Scientist: A leucine on one of the target's helices has several side chains of a 63-residue minibinder gathered around it. The target is a DUF6933 domain-containing protein from Gammaproteobacteria, possibly just one domain of it.

The target sequence is MIRLHCTKDLLKRLPLQANGRIRTPRHSRVAANDDDLETRLSGWHAKRLLIQRRQCLLFVHDATRFPVFVPAVLKAVFAALDYHFSTSFMNTLLKTGADNELMDRAQAALAPLVCDSVCDRSVQGTMNQMGQDLDYLFDDDRTPVNELTGYRQGAWLADRPCMVKGGKECLWPKQAMRDFLLDQGH

The starting binder is MTLKEILINIAKEEKVYHTKTFILGMADSAENYKSLEEIIEIFRKLLEISRDYFGDDSSEFFN

Modelled complex:
Amino acid sequence: MIRLHCTKDLLKRLPLQANGRIRTPRHSRVAANDDDLETRLSGWHAKRLLIQRRQCLLFVHDATRFPVFVPAVLKAVFAALDYHFSTSFMNTLLKTGADNELMDRAQAALAPLVCDSVCDRSVQGTMNQMGQDLDYLFDDDRTPVNELTGYRQGAWLADRPCMVKGGKECLWPKQAMRDFLLDQGH
Amino acid sequence: MTLKEILINIAKEEKVYHTKTFILGMADSAENYKSLEEIIEIFRKLLEISRDYFGDDSSEFFN
């Protein structure tokens, strides 16, 4: 499983089961996955953003601060969050210039989400800064957010430095995620 | 007409939301591909994720 730490605002919009899972389609192969073990990719935070009066989602990986941006979400996206997270992560990673080996490692590390309300203040601070960066970007770019996939914006955020450990260390999410996936073993 | 433009035009006609989103994702990533083989390999990975989630008989993906 992949643990997703949601803001309370996001969590109440998700169609969660009692175990923190989102119900999958009736014939879904991921619905049969009952692995309680977290994959190495586990540990993300997510929040809801309002951009151009449309709901958007921002996911940030705890260890690498790698961002995934999903613009203009509808009810169908909340109901299928496992799918949209997985495909948006893979497409954002590709947009950062990932090769086939990195993409294979990323795909192998994907698993169904388990959502909770636990919050890490450092990751939340990163998400808040990235939200402001997106607000600035869309103040300058008039492209309707509902016409975007979000992959370019996610890759742009990933190629910007994040200050961590009280400003004593700088993380580059694109490179950090690359190093993280290459270090997992096959 | 470029591969990206072709895929965007196909997505405009697609009625199924998840299929439309998948095709738009392929169009958005078309510039990152260096060869046809690379495109096919990435497409296979994304398709596998979709098939695992929706199943082989999902009308939401294939309609």

How does the binder sit?

Colleague: That leucine is the target's L94, met by binder S29, Y33 and I42. The binder's third helix runs from there past target M103, Q107 and Y83 to a loop bearing R29. All structures and binding changes here come from computation, with nothing measured at the bench.

Scientist: Take each mutant against the parent, meaning the best design so far. What does S50A do, in the binder's third helix?

Colleague: It is predicted to bind more tightly. The serine only grazes target Y83, whereas the alanine rests against it. A methyl group probably suits the aromatic ring better than a hydroxyl does, and alanine also favors a helix. S50A joins the parent.

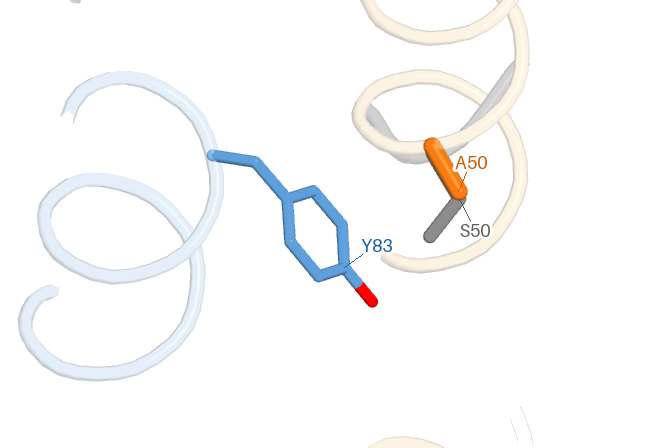
Binder edit S50A beside target Y83, with the old side chain gray, the new one orange and target residues blue. These views use one predicted model apiece and draw its polar contacts as dashes; the description keeps to bonds found in a majority of the models.

Scientist: And K45E, in the same helix?

Colleague: Computed binding goes down sharply. The lysine lies along target M103, D104 and Q107 and forms a salt bridge with D104. With glutamate, the binder cannot be placed reliably. The likely trouble is a shorter, negative side chain facing an aspartate. K45 stays.

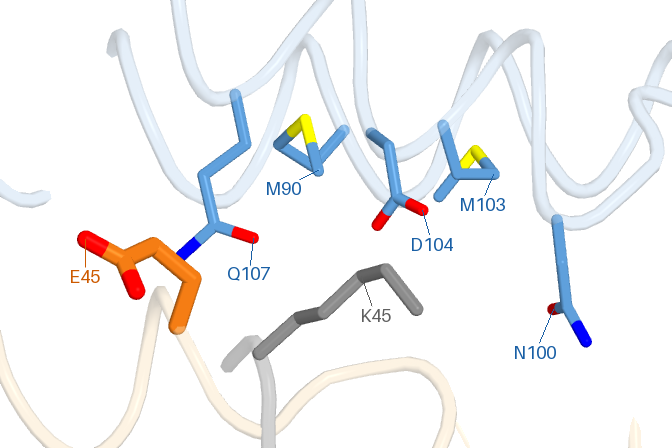
K45E laid onto the earlier design's pose, with target M90, N100, M103, D104 and Q107.

Scientist: What about K15G, in the loop after the first helix?

Colleague: Predicted affinity is much lower, so the lysine is kept. Neither residue holds a contact with the target, yet the binder shifts. Its Y17 leaves target L74, A76 and V77, while its second helix gains contacts with T87 and L94. Glycine may loosen the loop, but the contacts alone don't explain the loss.

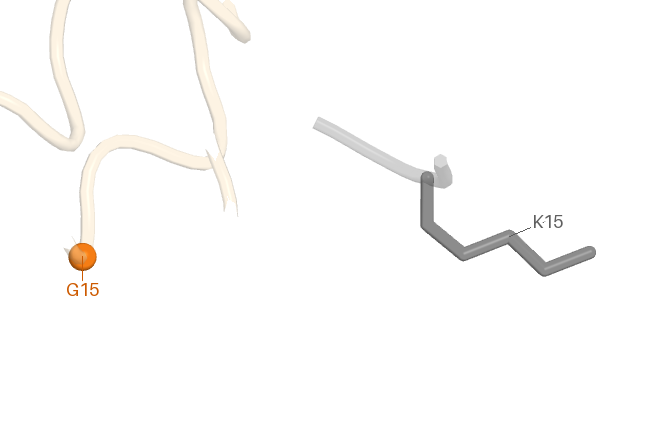
The K15G site, with the old binder laid onto the new pose and no target residue close enough to draw.

Scientist: How does D52R fare, near the end of the third helix?

Colleague: This mutant is predicted to bind more weakly. The aspartate forms a salt bridge with target R29, and its backbone hydrogen-bonds to S28, R29 and V30. Arginine gives all that up for a hydrogen bond to the backbone of target L110. Putting a positive charge near R29 plausibly pushes this end of the helix away from the target's loop. The parent keeps D52.

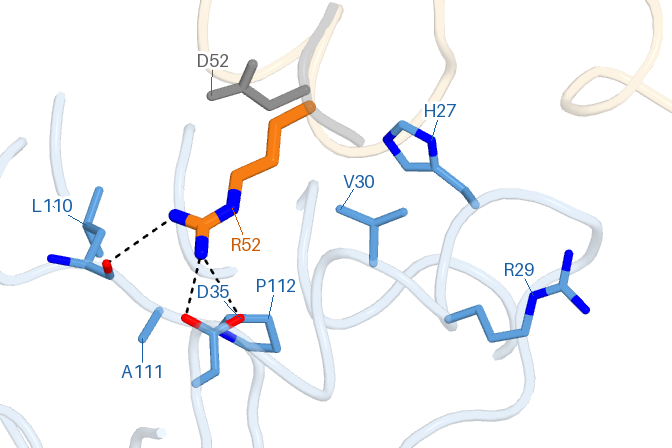
D52R among target H27, R29, V30, D35, L110, A111 and P112.

Scientist: What happens with F61M, in the binder's tail?

Colleague: Computed binding is about the same. Phenylalanine and methionine both just brush target Y83, so the ring seems to offer nothing special there. The parent is unchanged.

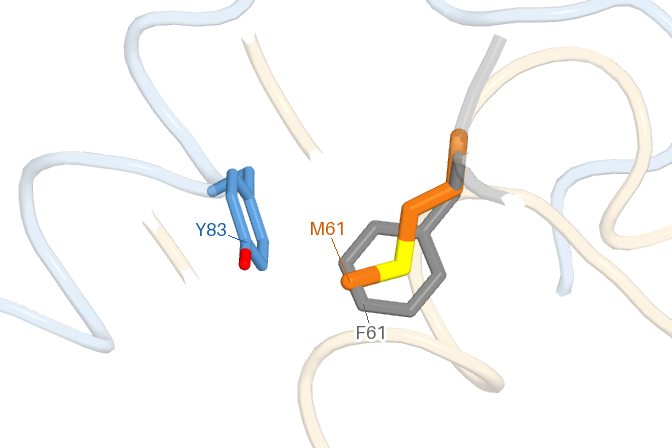
F61M near target Y83.

Scientist: And S29A together with A30S, in the second helix?

Colleague: Predicted affinity hardly moves. Binder S29 hydrogen-bonds to target N91, and the alanine replacing it only skims L94. Position 30 stays off the target either way. That hydrogen bond looks dispensable, although the two edits could be offsetting each other. The pair is not adopted.

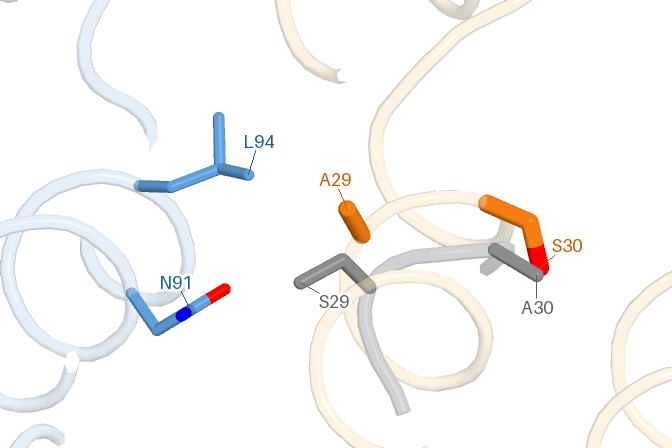
S29A and A30S, with target N91 and L94.

Scientist: What does D56E do, just past the third helix?

Colleague: It is predicted to bind about as tightly as the parent, which stays as it is. The aspartate forms a salt bridge with target R29, while the longer glutamate finds no lasting partner. Losing that bridge seems cheap, perhaps because binder D52 already pairs with the same arginine.

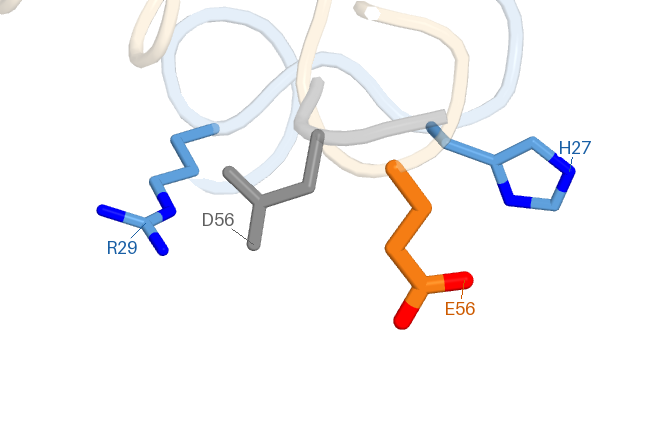
D56E near target H27 and R29.

Scientist: What about L46S, midway along the third helix?

Colleague: Computed binding goes down a long way. The leucine sits against target N91, and with serine no dependable complex emerges. A small polar side chain probably leaves a gap between the helices and may also weaken the binder's own core. L46 is retained.

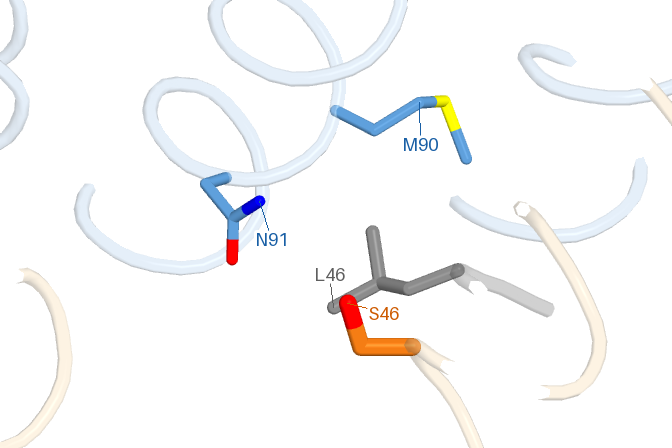
L46S beside target M90 and N91.

Scientist: And Y53L, at the end of that helix?

Colleague: The mutant is predicted to bind far more weakly. The tyrosine nestles among target P25, A80, D82 and Y83, hydrogen-bonding to the backbone of A79 and, through its own backbone, to S28. With leucine, the binder's position becomes uncertain. Leucine is hydrophobic too, but it lacks the reach, flat ring and hydroxyl that this pocket appears to use. Y53 stays.

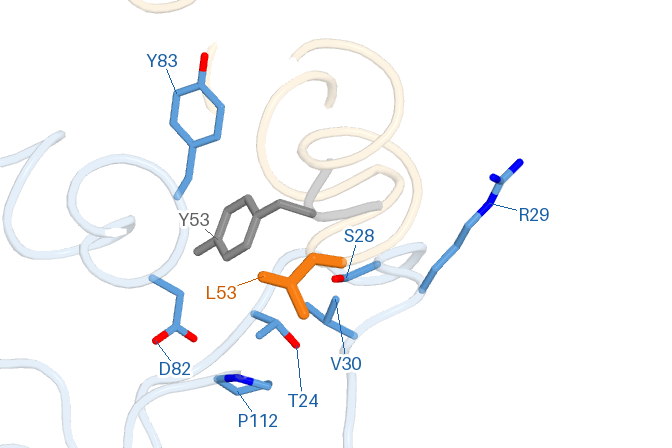
Y53L laid onto the earlier design's pose, with target T24, S28, R29, V30, D82, Y83 and P112.

Scientist: How about T21Q, early in the second helix?

Colleague: Predicted affinity is essentially unchanged. Threonine makes only glancing contact with target H84, and glutamine makes none that persists. There seems little to lose here, and the edit is not taken up.

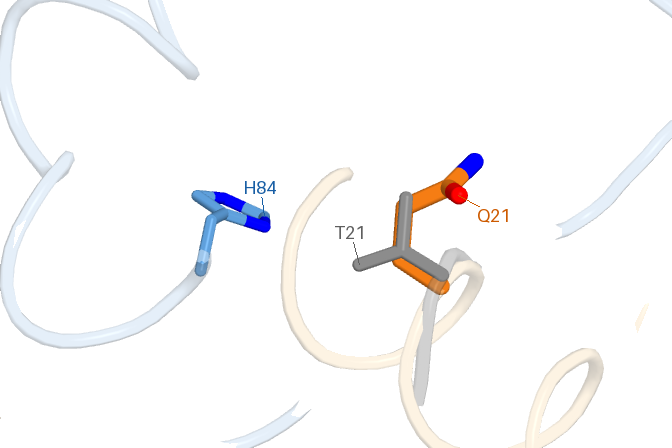
T21Q near target H84.

Scientist: What comes of L24D with S29A, both in the second helix?

Colleague: Computed binding goes up a great deal, and both edits enter the parent. Binder L24 only grazes target T149, and the aspartate has no regular partner. A29 exchanges the serine's hydrogen bond for close contact with target N91 and L94. Binder M26 also settles against L94, Y33 hydrogen-bonds to the backbone of target A98, and K45 reaches target M90, while Y17 lets go of L74, A76 and V77.

The binder seems to seat itself more snugly around L94. But S29A brought no predicted gain alongside A30S, and L24D is not seen alone, so neither edit can take the credit.

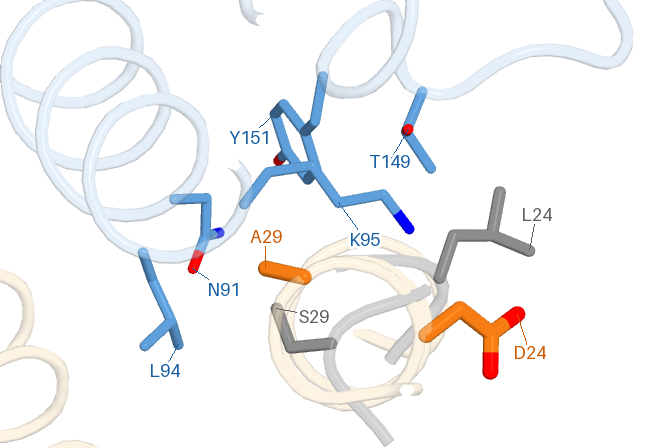
L24D and S29A, with target N91, L94, K95, T149 and Y151.

Scientist: What does F62L do, in the tail?

Colleague: Computed binding holds level. Neither side chain engages the target, which fits the lack of effect. The parent keeps its phenylalanine.

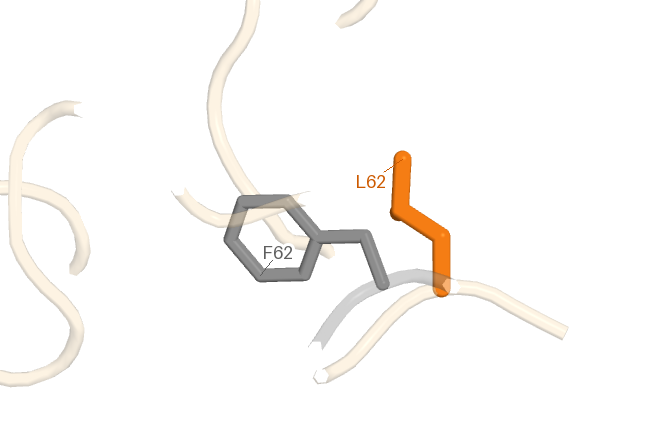
F62L, with no target residue close enough to draw.

Scientist: And M26G in the second helix, combined with G55H just after the third?

Colleague: Predicted affinity is far lower, and both are dropped. In the parent, M26 leans on target L94, and G55 lies lightly against target H27 and S28. The mutant has no trustworthy placement. Glycine removes a hydrophobic contact and can destabilize a helix, while histidine could crowd the target's loop or strain the binder's turn. Either or both may be responsible.

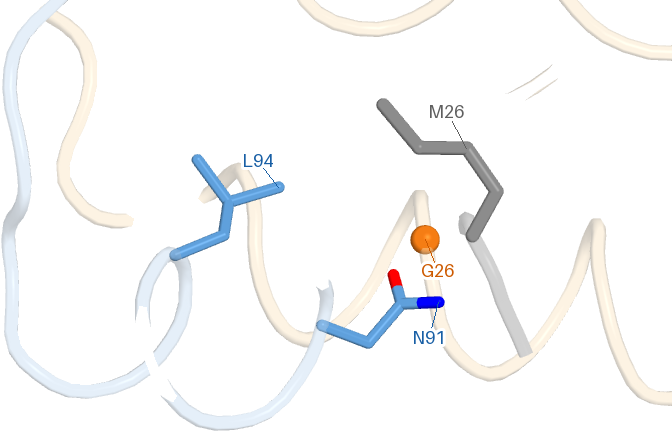
The M26G edit, with target N91 and L94.

Scientist: What about E38F, toward the start of the third helix?

Colleague: It is predicted to bind more tightly. The glutamate has no stable contact, whereas the phenylalanine lies against target L94, D99 and N100. Binder Y33 also gains a hydrogen bond to the L94 backbone. The ring probably helps by covering more of that leucine, and it removes a negative charge near D99. E38F is carried forward.

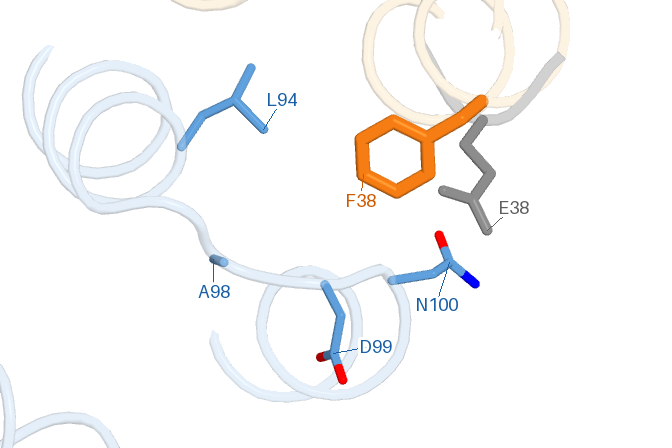
E38F with target L94, A98, D99 and N100.

Scientist: How does M26L fare?

Colleague: Computed binding goes down. Methionine fits against target L94, but leucine makes only faint contact with N91 and L94, and binder I49 loses touch with target S86. The long, unbranched methionine presumably reaches where the branched leucine cannot. M26 remains.

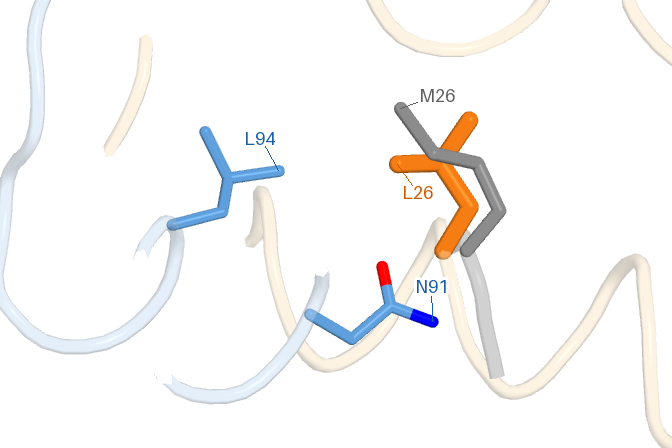
M26L beside target N91 and L94.

Scientist: And L46N?

Colleague: Predicted affinity is lower, so L46 stays. In this parent the leucine rests on target M90. Asparagine hydrogen-bonds to target N91 instead, but the binder loses the contacts of F22 with T87 and M26 with L94, as well as K45's hydrogen bond to N100. Taken with the serine mutant, this suggests the position needs hydrophobic bulk, which a new hydrogen bond doesn't replace.

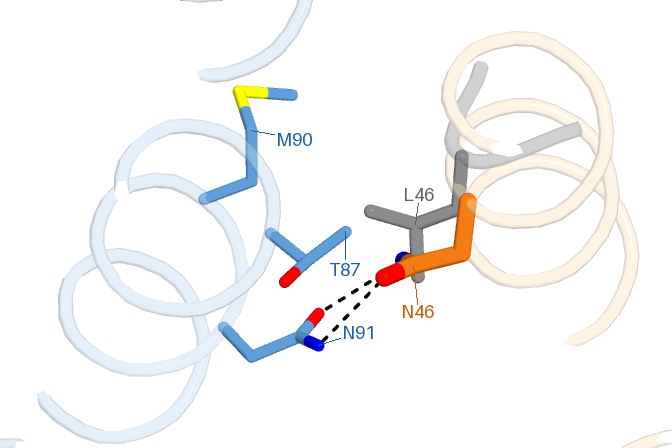
L46N with target T87, M90 and N91.

Scientist: What happens when T19P, in the loop before the second helix, accompanies M26L?

Colleague: The pair is predicted to bind much more weakly, and neither is kept. Position 19 is clear of the target as threonine or proline, and L26 again only skims N91 and L94. The predicted loss exceeds that of M26L alone, so proline seems to add a cost. It may constrain the loop, though the contacts don't show how.

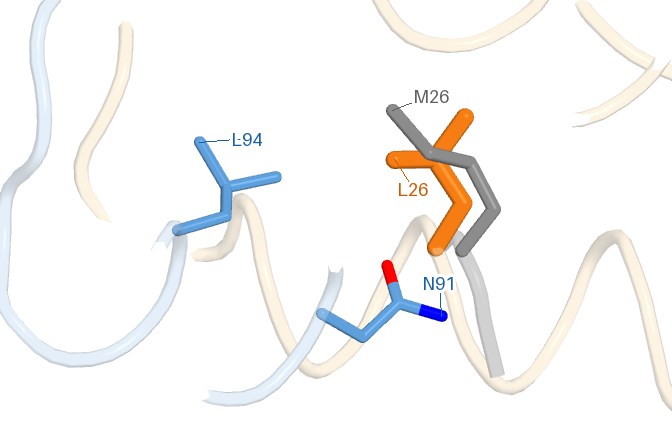
The M26L edit of this pair, with target N91 and L94.

Scientist: What about F61Y, in the tail?

Colleague: Computed binding shows no real change. In this parent the phenylalanine is off the target, and tyrosine merely brushes target H27. As with methionine there, the tail appears to contribute little, and the edit is left out.

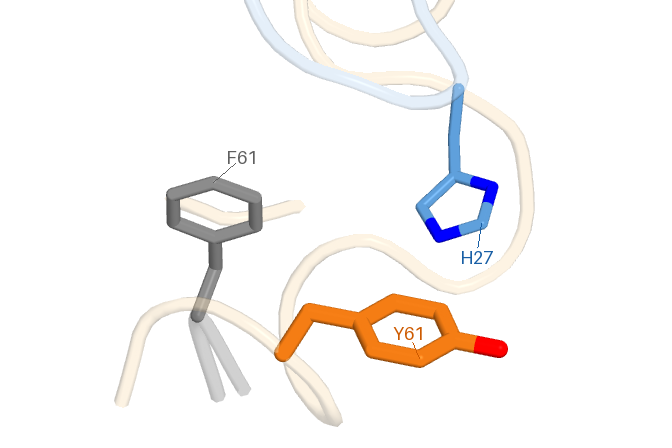
F61Y near target H27.

Scientist: Which design comes out best overall?

Colleague: The one carrying L24D, S29A, E38F and S50A. It is predicted to bind much more tightly than the start, with a confidently modelled interface.

Its sequence is MTLKEILINIAKEEKVYHTKTFIDGMADAAENYKSLEFIIEIFRKLLEIARDYFGDDSSEFFN

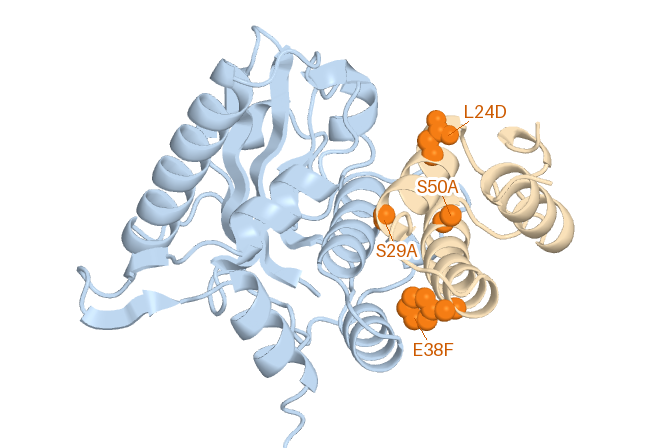
The whole final complex, with the target pale blue, the binder pale orange and side chains that differ from the start as orange spheres.

Scientist: So what does this target want from a binder?

Colleague: The predictions favor a close, largely hydrophobic cover over target L94, from binder M26, A29, Y33, F38 and I42, with methionine preferred to leucine at 26 and an aromatic ring to glutamate at 38. A29 is supported only in company with D24. Along the third helix, they favor positive K45 opposite target D104, hydrophobic L46 against M90, small nonpolar A50, negative D52 by R29, and Y53 in the pocket between P25 and Y83.

They argue against reversing the charge at binder positions 45 or 52, making 46 polar, or replacing the tyrosine at 53 with leucine. Glycine at 15 and probably proline at 19 are also disfavored, even though those loop positions are off the target. The edits at 21, 56, 61 and 62 make little difference to predicted binding.